Biochemist: The target is a winged helix-turn-helix transcriptional regulator from Stappiaceae.

Target sequence: MTLPPPNVGVTMLIVDLARMLRRRFEAALSDVETGLTVGEARTLFYVWRMPGQRQAVLADAMYVEPMTLVGYLDSLEKAGLIKRCPDPSDKRAKLIELMPEADPLLESISVALEGVRTKALEGVTGEDRATLEHLLQNMKDSLFLQSANGKGK

Starting minibinder: HSRDRGYSYFRIYFSFFARRGFSEEDLEELREVFEELFALERAAEDKERKIRLRAIRYELWDSLFAAFRSGDIERAREILREGREILERLLSQ

Structural biologist: Every structure and binding outcome here is a computational prediction, not a measurement.

Biochemist: The first candidate has tyrosine in place of the binder's Arg3 and isoleucine in place of its Ala55. What happens?

Structural biologist: Predicted affinity falls sharply, and the binder's position becomes uncertain. Arg3, in a loop, has no stable target contact, whereas Ala55, in helix 3, rests against the target's Gly126 and Glu127. Isoleucine may crowd that spot, though neither substitution is tested alone.

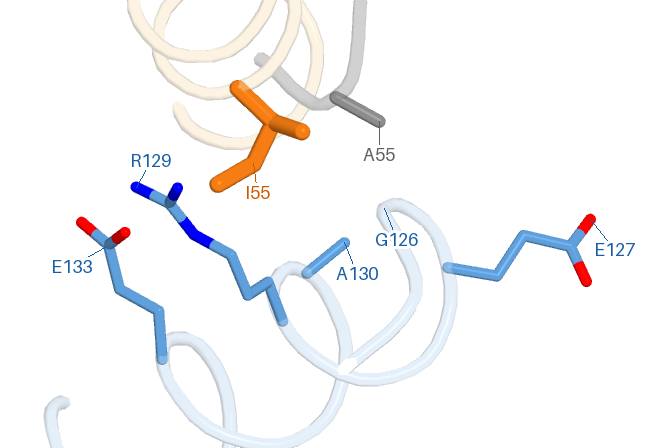
Isoleucine (orange) in place of Ala55 (gray), with target residues in blue, including Gly126 and Glu127. Only one of the repeated predictions is pictured each time, with dashes for its possible hydrogen bonds; the discussion ignores those that don't recur across predictions.

Biochemist: What about histidine in place of Tyr13, in helix 1?

Structural biologist: Predicted affinity falls, with no dependable binding arrangement. Tyr13 lies against the target's Ser110, which a smaller, more polar ring may cover less well.

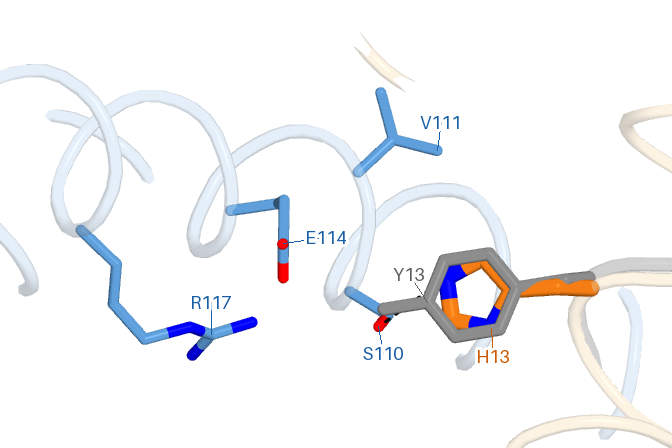
Histidine in place of Tyr13, near target Ser110 and Glu114.

Biochemist: And arginine in place of Ser15, on the same helix?

Structural biologist: Predicted affinity holds steady. Serine's hydrogen bond to the target's Glu107 becomes a salt bridge, and arginine also reaches Pro104, without evident benefit.

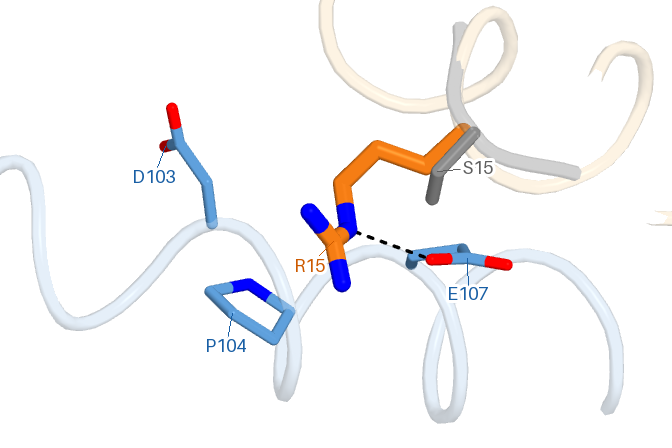
Arginine in place of Ser15, near target Pro104 and Glu107.

Biochemist: Next, phenylalanine in place of Arg5 in helix 1, and leucine in place of Ile51 in helix 3?

Structural biologist: Little changes in predicted affinity. Arg5's salt bridge to the target's Glu97 disappears, while leucine keeps the target's Ala130 and His134 but loses Thr131. Both lost contacts seem dispensable.

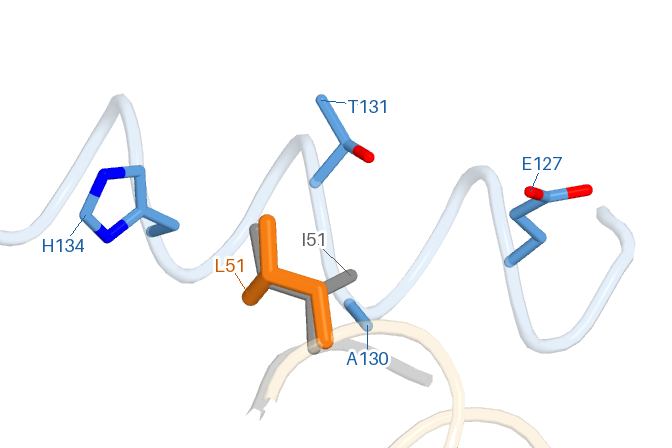
Leucine in place of Ile51, near target Ala130, Thr131 and His134.

Biochemist: Suppose arginine in place of Ser15 comes with aspartate in place of Glu59, in helix 3?

Structural biologist: Predicted affinity stays level. Arginine meets the target's Asp103, Pro104 and Glu107, but the shorter aspartate loses glutamate's hydrogen bond to the backbone of target Gly126. The starting design remains the running best.

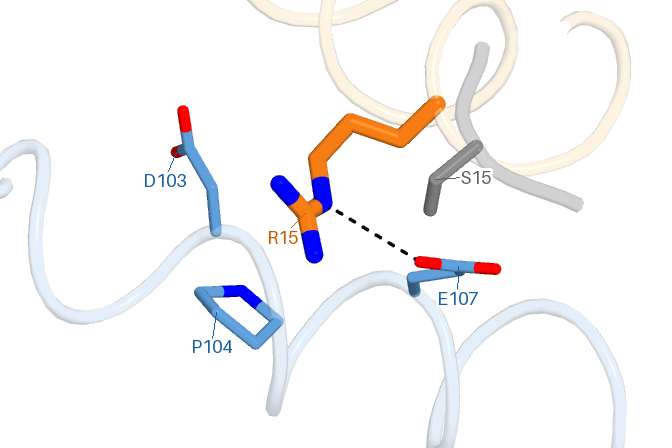
Arginine in place of Ser15, beside target Asp103, Pro104 and Glu107.

Biochemist: How about valine in place of Ala55 and leucine in place of Arg69, both in helix 3?

Structural biologist: The pair lowers predicted affinity and leaves the docking unsettled. Arg69 only grazes the target's Thr118, so I suspect crowding by branched valine near the target's Gly126, without proof.

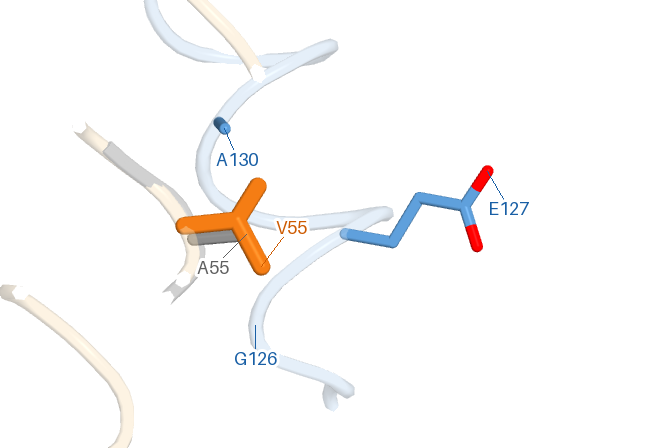
Valine in place of Ala55, near target Gly126 and Glu127.

Biochemist: Lysine in place of Arg11 in helix 1, with leucine in place of Phe65 in helix 3?

Structural biologist: Predicted affinity drops, and the binder cannot be placed reliably. Arg11 forms a salt bridge with the target's Asp103, and Phe65 covers its Val111 and Glu114. Lysine's shorter reach or leucine's smaller surface could be responsible.

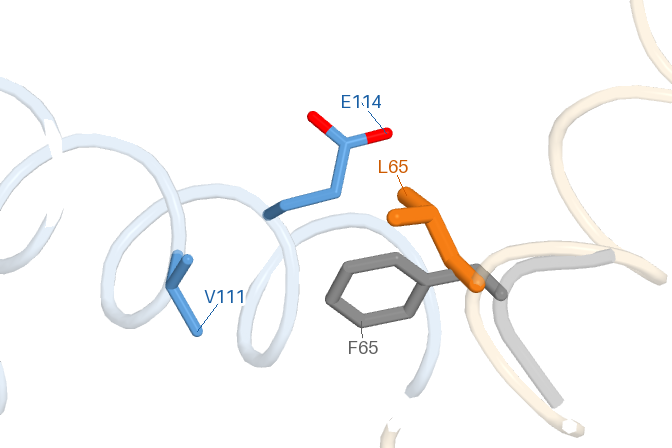
Leucine in place of Phe65, beside target Val111 and Glu114.

Biochemist: What does leucine in place of Lys47, in helix 3, do?

Structural biologist: Predicted affinity rises, making this the running best. Both side chains touch the target's His134, so the contacts alone don't explain it. An uncharged, hydrophobic neighbor may suit that ring better.

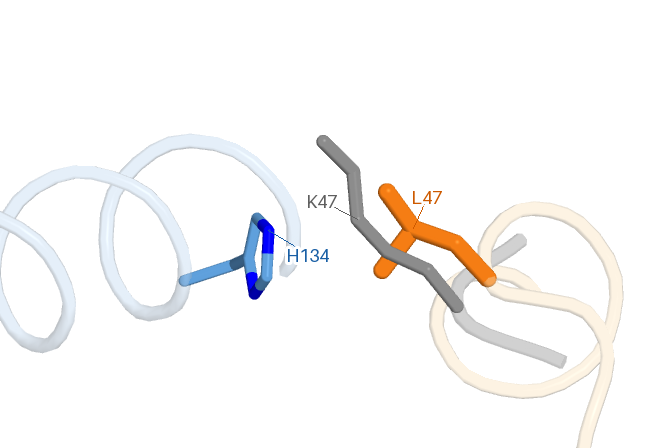
Leucine in place of Lys47, beside target His134.

Biochemist: On that background, tyrosine in place of Ile51?

Structural biologist: Predicted affinity falls. Isoleucine here only brushes the target's Glu127, Ala130 and Thr131. Tyrosine leans on and hydrogen-bonds to the target's His134, but the binder's Leu47 loses its contact there, apparently a poor exchange.

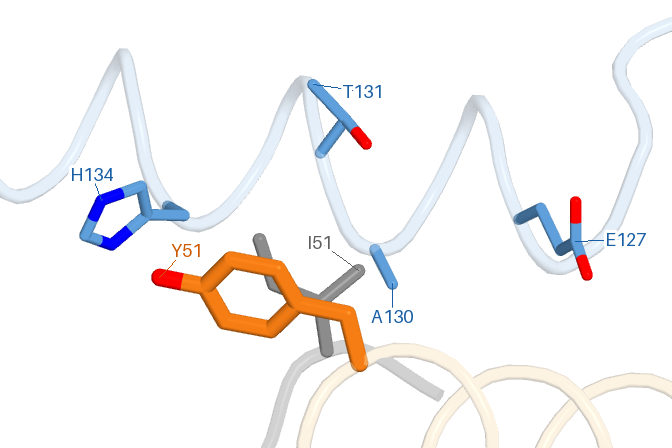
Tyrosine in place of Ile51, near target Ala130, Thr131 and His134.

Biochemist: And lysine in place of Arg5?

Structural biologist: Predicted affinity is essentially unchanged. Arg5 has no lasting partner in the running best, and lysine merely skims the target's Pro51, so this position looks peripheral.

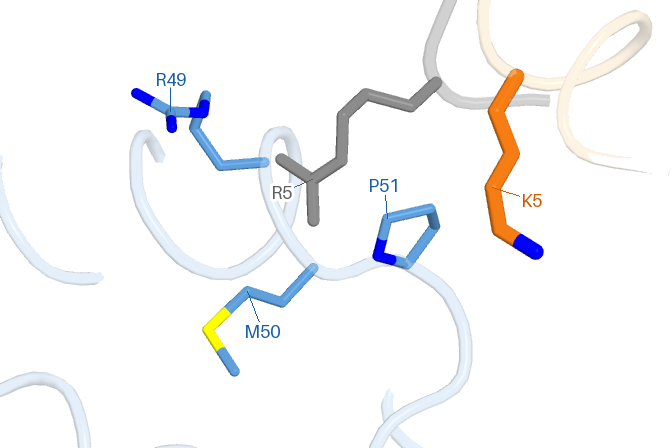
Lysine in place of Arg5, near target Pro51.

Biochemist: Then glycine in place of Tyr13, with serine in place of Arg69?

Structural biologist: There is a steep fall in predicted affinity, and no trustworthy pose. In the running best, Tyr13 touches the target's Ser110 and hydrogen-bonds to its Glu114, while Arg69 just brushes its Val111. Glycine removes the ring and may loosen the helix, making it the likelier cause.

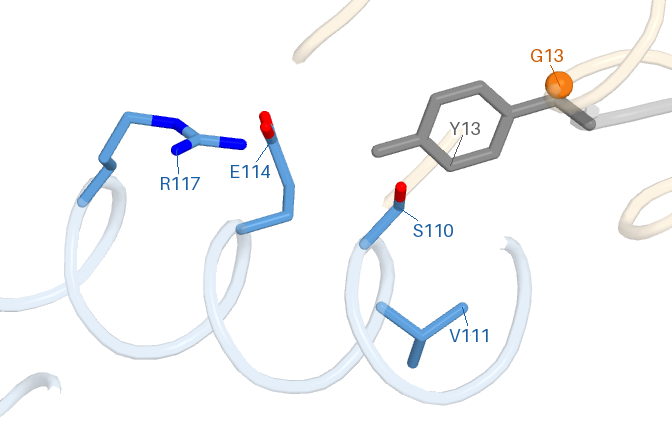
Glycine in place of Tyr13, near target Ser110 and Glu114.

Biochemist: What about arginine in place of Ser15, together with glycine in place of Ala55?

Structural biologist: Predicted affinity rises, and both carry forward. Serine scarcely reaches the target's Glu107; arginine forms a salt bridge there and touches Asp103 and Pro104. Glycine makes lighter contact than alanine, while the binder's Ile51 settles against target Thr131. Arginine alone is neutral in the starting design, so glycine may help by making room, though it isn't tested separately.

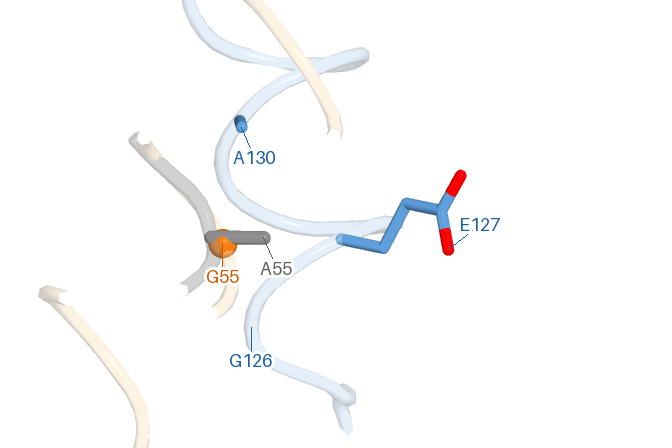
Glycine in place of Ala55, near target Gly126, Glu127 and Ala130.

Biochemist: Now leucine in place of Ile51 and serine in place of Asp62, both in helix 3?

Structural biologist: Predicted affinity hardly moves, so neither is kept. Leucine trades the target's Ala130 and Thr131 for His134. Serine removes a negative charge near target Glu114 and turns a salt bridge with target Arg129 into a hydrogen bond. The binder's Tyr13 and Trp61 gain contacts, but its Arg15 loses target Pro104, so the effects may cancel.

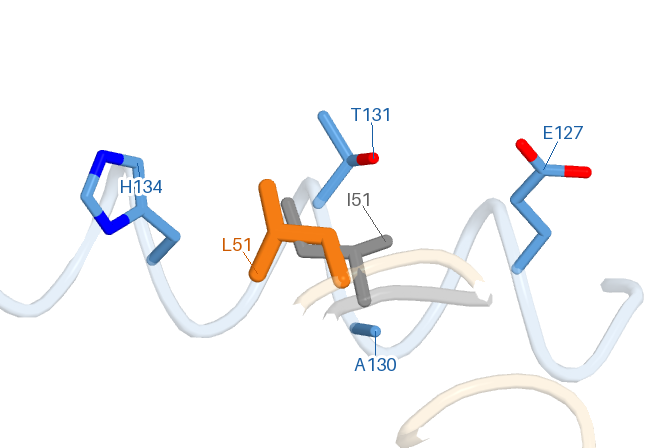
Leucine in place of Ile51, among target Ala130, Thr131 and His134.

Biochemist: Phenylalanine in place of Leu47, plus leucine in place of Gly55?

Structural biologist: Predicted affinity falls a long way, and the fit becomes uncertain. Leu47 sits against the target's His134, and Gly55 lies near its Gly126, Glu127 and Ala130. Either enlargement could interfere, though crowding at 55 would fit the valine and isoleucine candidates.

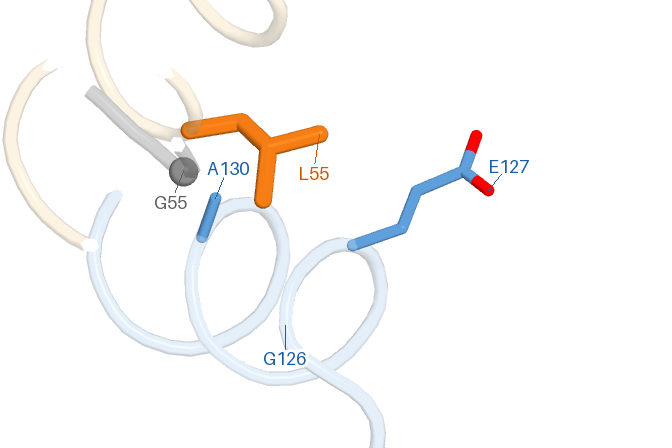
Leucine in place of Gly55, near target Gly126, Glu127 and Ala130.

Biochemist: In helix 1, phenylalanine in place of Tyr13 and tyrosine in place of Phe16?

Structural biologist: Up goes predicted affinity, giving a new running best. Phe13 gives up the hydrogen bond to target Glu114 but spreads across Ser110, Val111 and Glu114. Tyr16 stays against the target's Glu107 and Val111, losing a backbone hydrogen bond to Glu107. Broader nonpolar contact may explain the gain, but the two share the credit.

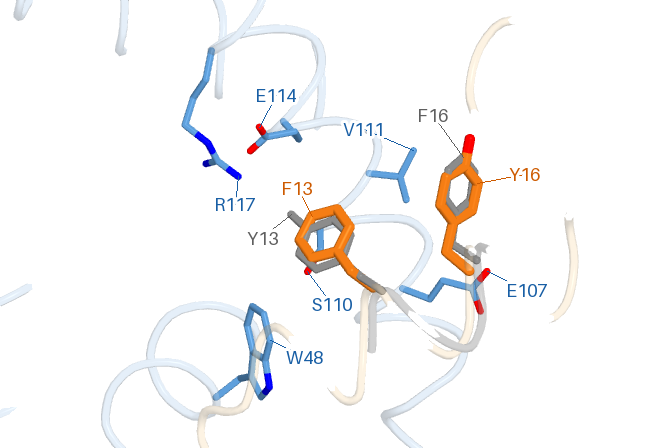
Phenylalanine in place of Tyr13 and tyrosine in place of Phe16, along target Glu107, Ser110, Val111 and Glu114.

Biochemist: And aspartate in place of Glu59, with serine in place of Asp62?

Structural biologist: Predicted affinity rises, and both join the running best. This time Asp59 preserves the hydrogen bond to target Gly126's backbone. Ser62 hydrogen-bonds to target Arg129, and the binder's Ile51 gains contact with target His134. Relieving repulsion from target Glu114 may outweigh the lost salt bridge. Each also appears in a neutral pair, so context seems to matter.

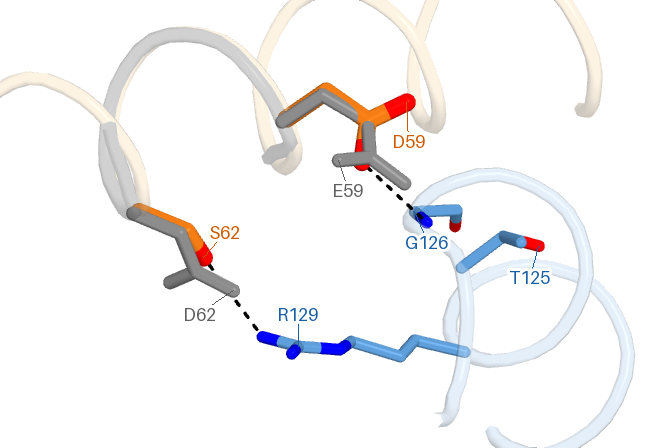
Aspartate in place of Glu59 and serine in place of Asp62, near target Gly126 and Arg129.

Biochemist: What of glutamate in place of Arg15 and asparagine in place of Phe65?

Structural biologist: The fall in predicted affinity is large, with no reliable placement. Glutamate would face the target's acidic Asp103 and Glu107, where arginine complements them. Small, polar asparagine would replace the ring covering its Val111. Either could do the damage.

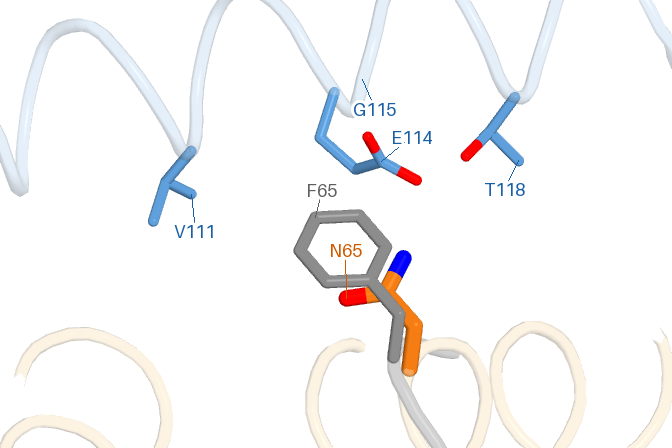
Asparagine in place of Phe65, overlaid on the earlier design's pose, near target Val111 and Glu114.

Biochemist: Proline in place of Ile12 in helix 1, and lysine in place of Arg54 in helix 3?

Structural biologist: Predicted affinity stays about the same, so neither is kept. Proline retains the target's Trp48 and Leu106, exchanging Asp103 and Glu107 for Ser110. Lysine keeps target Ala130 but loses the salt bridge to Glu133. The binder's Tyr16 and Tyr58 gain contacts while its Ile51 loses one. Proline usually disrupts helices, and the contacts don't fully explain this tolerance.

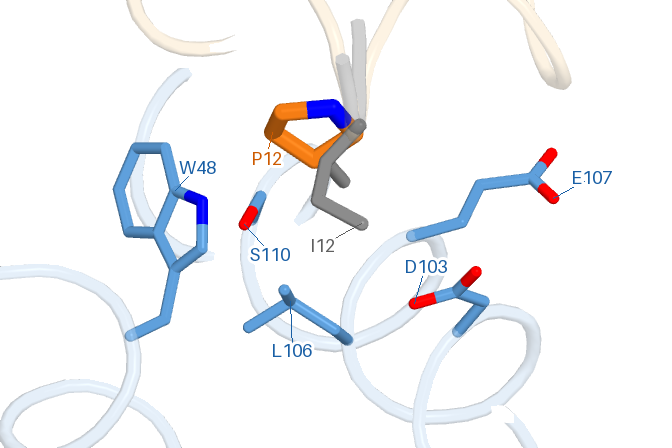
Proline in place of Ile12, near target Trp48, Leu106 and Ser110.

Biochemist: Which design is best overall?

Structural biologist: The one carrying Phe13, Arg15, Tyr16, Leu47, Gly55, Asp59 and Ser62. Its predicted affinity is far above the starting design's, and its interface is modelled with confidence.

Final sequence: HSRDRGYSYFRIFFRYFARRGFSEEDLEELREVFEELFALERAAEDLERKIRLRGIRYDLWSSLFAAFRSGDIERAREILREGREILERLLSQ

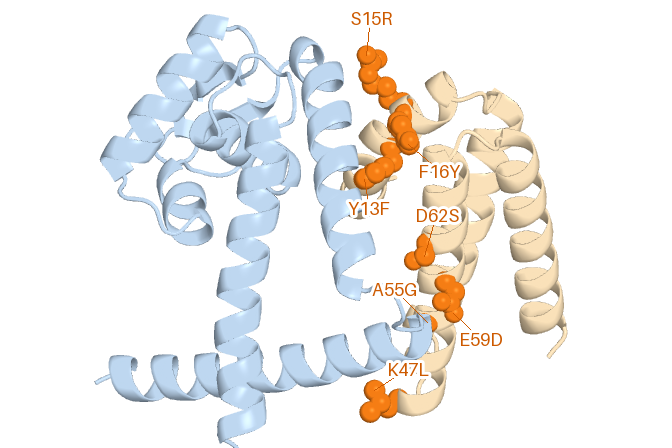
The final complex, with the target pale blue, the binder pale orange and substituted side chains as orange spheres.

Biochemist: So what does this target want from a binder?

Structural biologist: The predictions favor two contacting helices. On helix 1, they favor arginines at 11, 15 and 19 facing the target's Asp103 and Glu107, a nonpolar residue at 12 against its Trp48 and Leu106, and aromatic rings at 13 and 16 around its Val111.

On helix 3, they favor leucine at 47 and a medium-sized aliphatic residue at 51 by the target's His134, and a tiny residue at 55. Asp59 and Ser62 supply hydrogen bonds to the target's Gly126 and Arg129. Arg54 and Tyr58 engage its Glu133, while Trp61 and Phe65 lie against its Glu114.

They disfavor histidine at 13 and tyrosine at 51. Judging only from paired substitutions, also avoid anything bulkier than alanine at 55, negative charge at 15, and losing the ring at 13 or 65.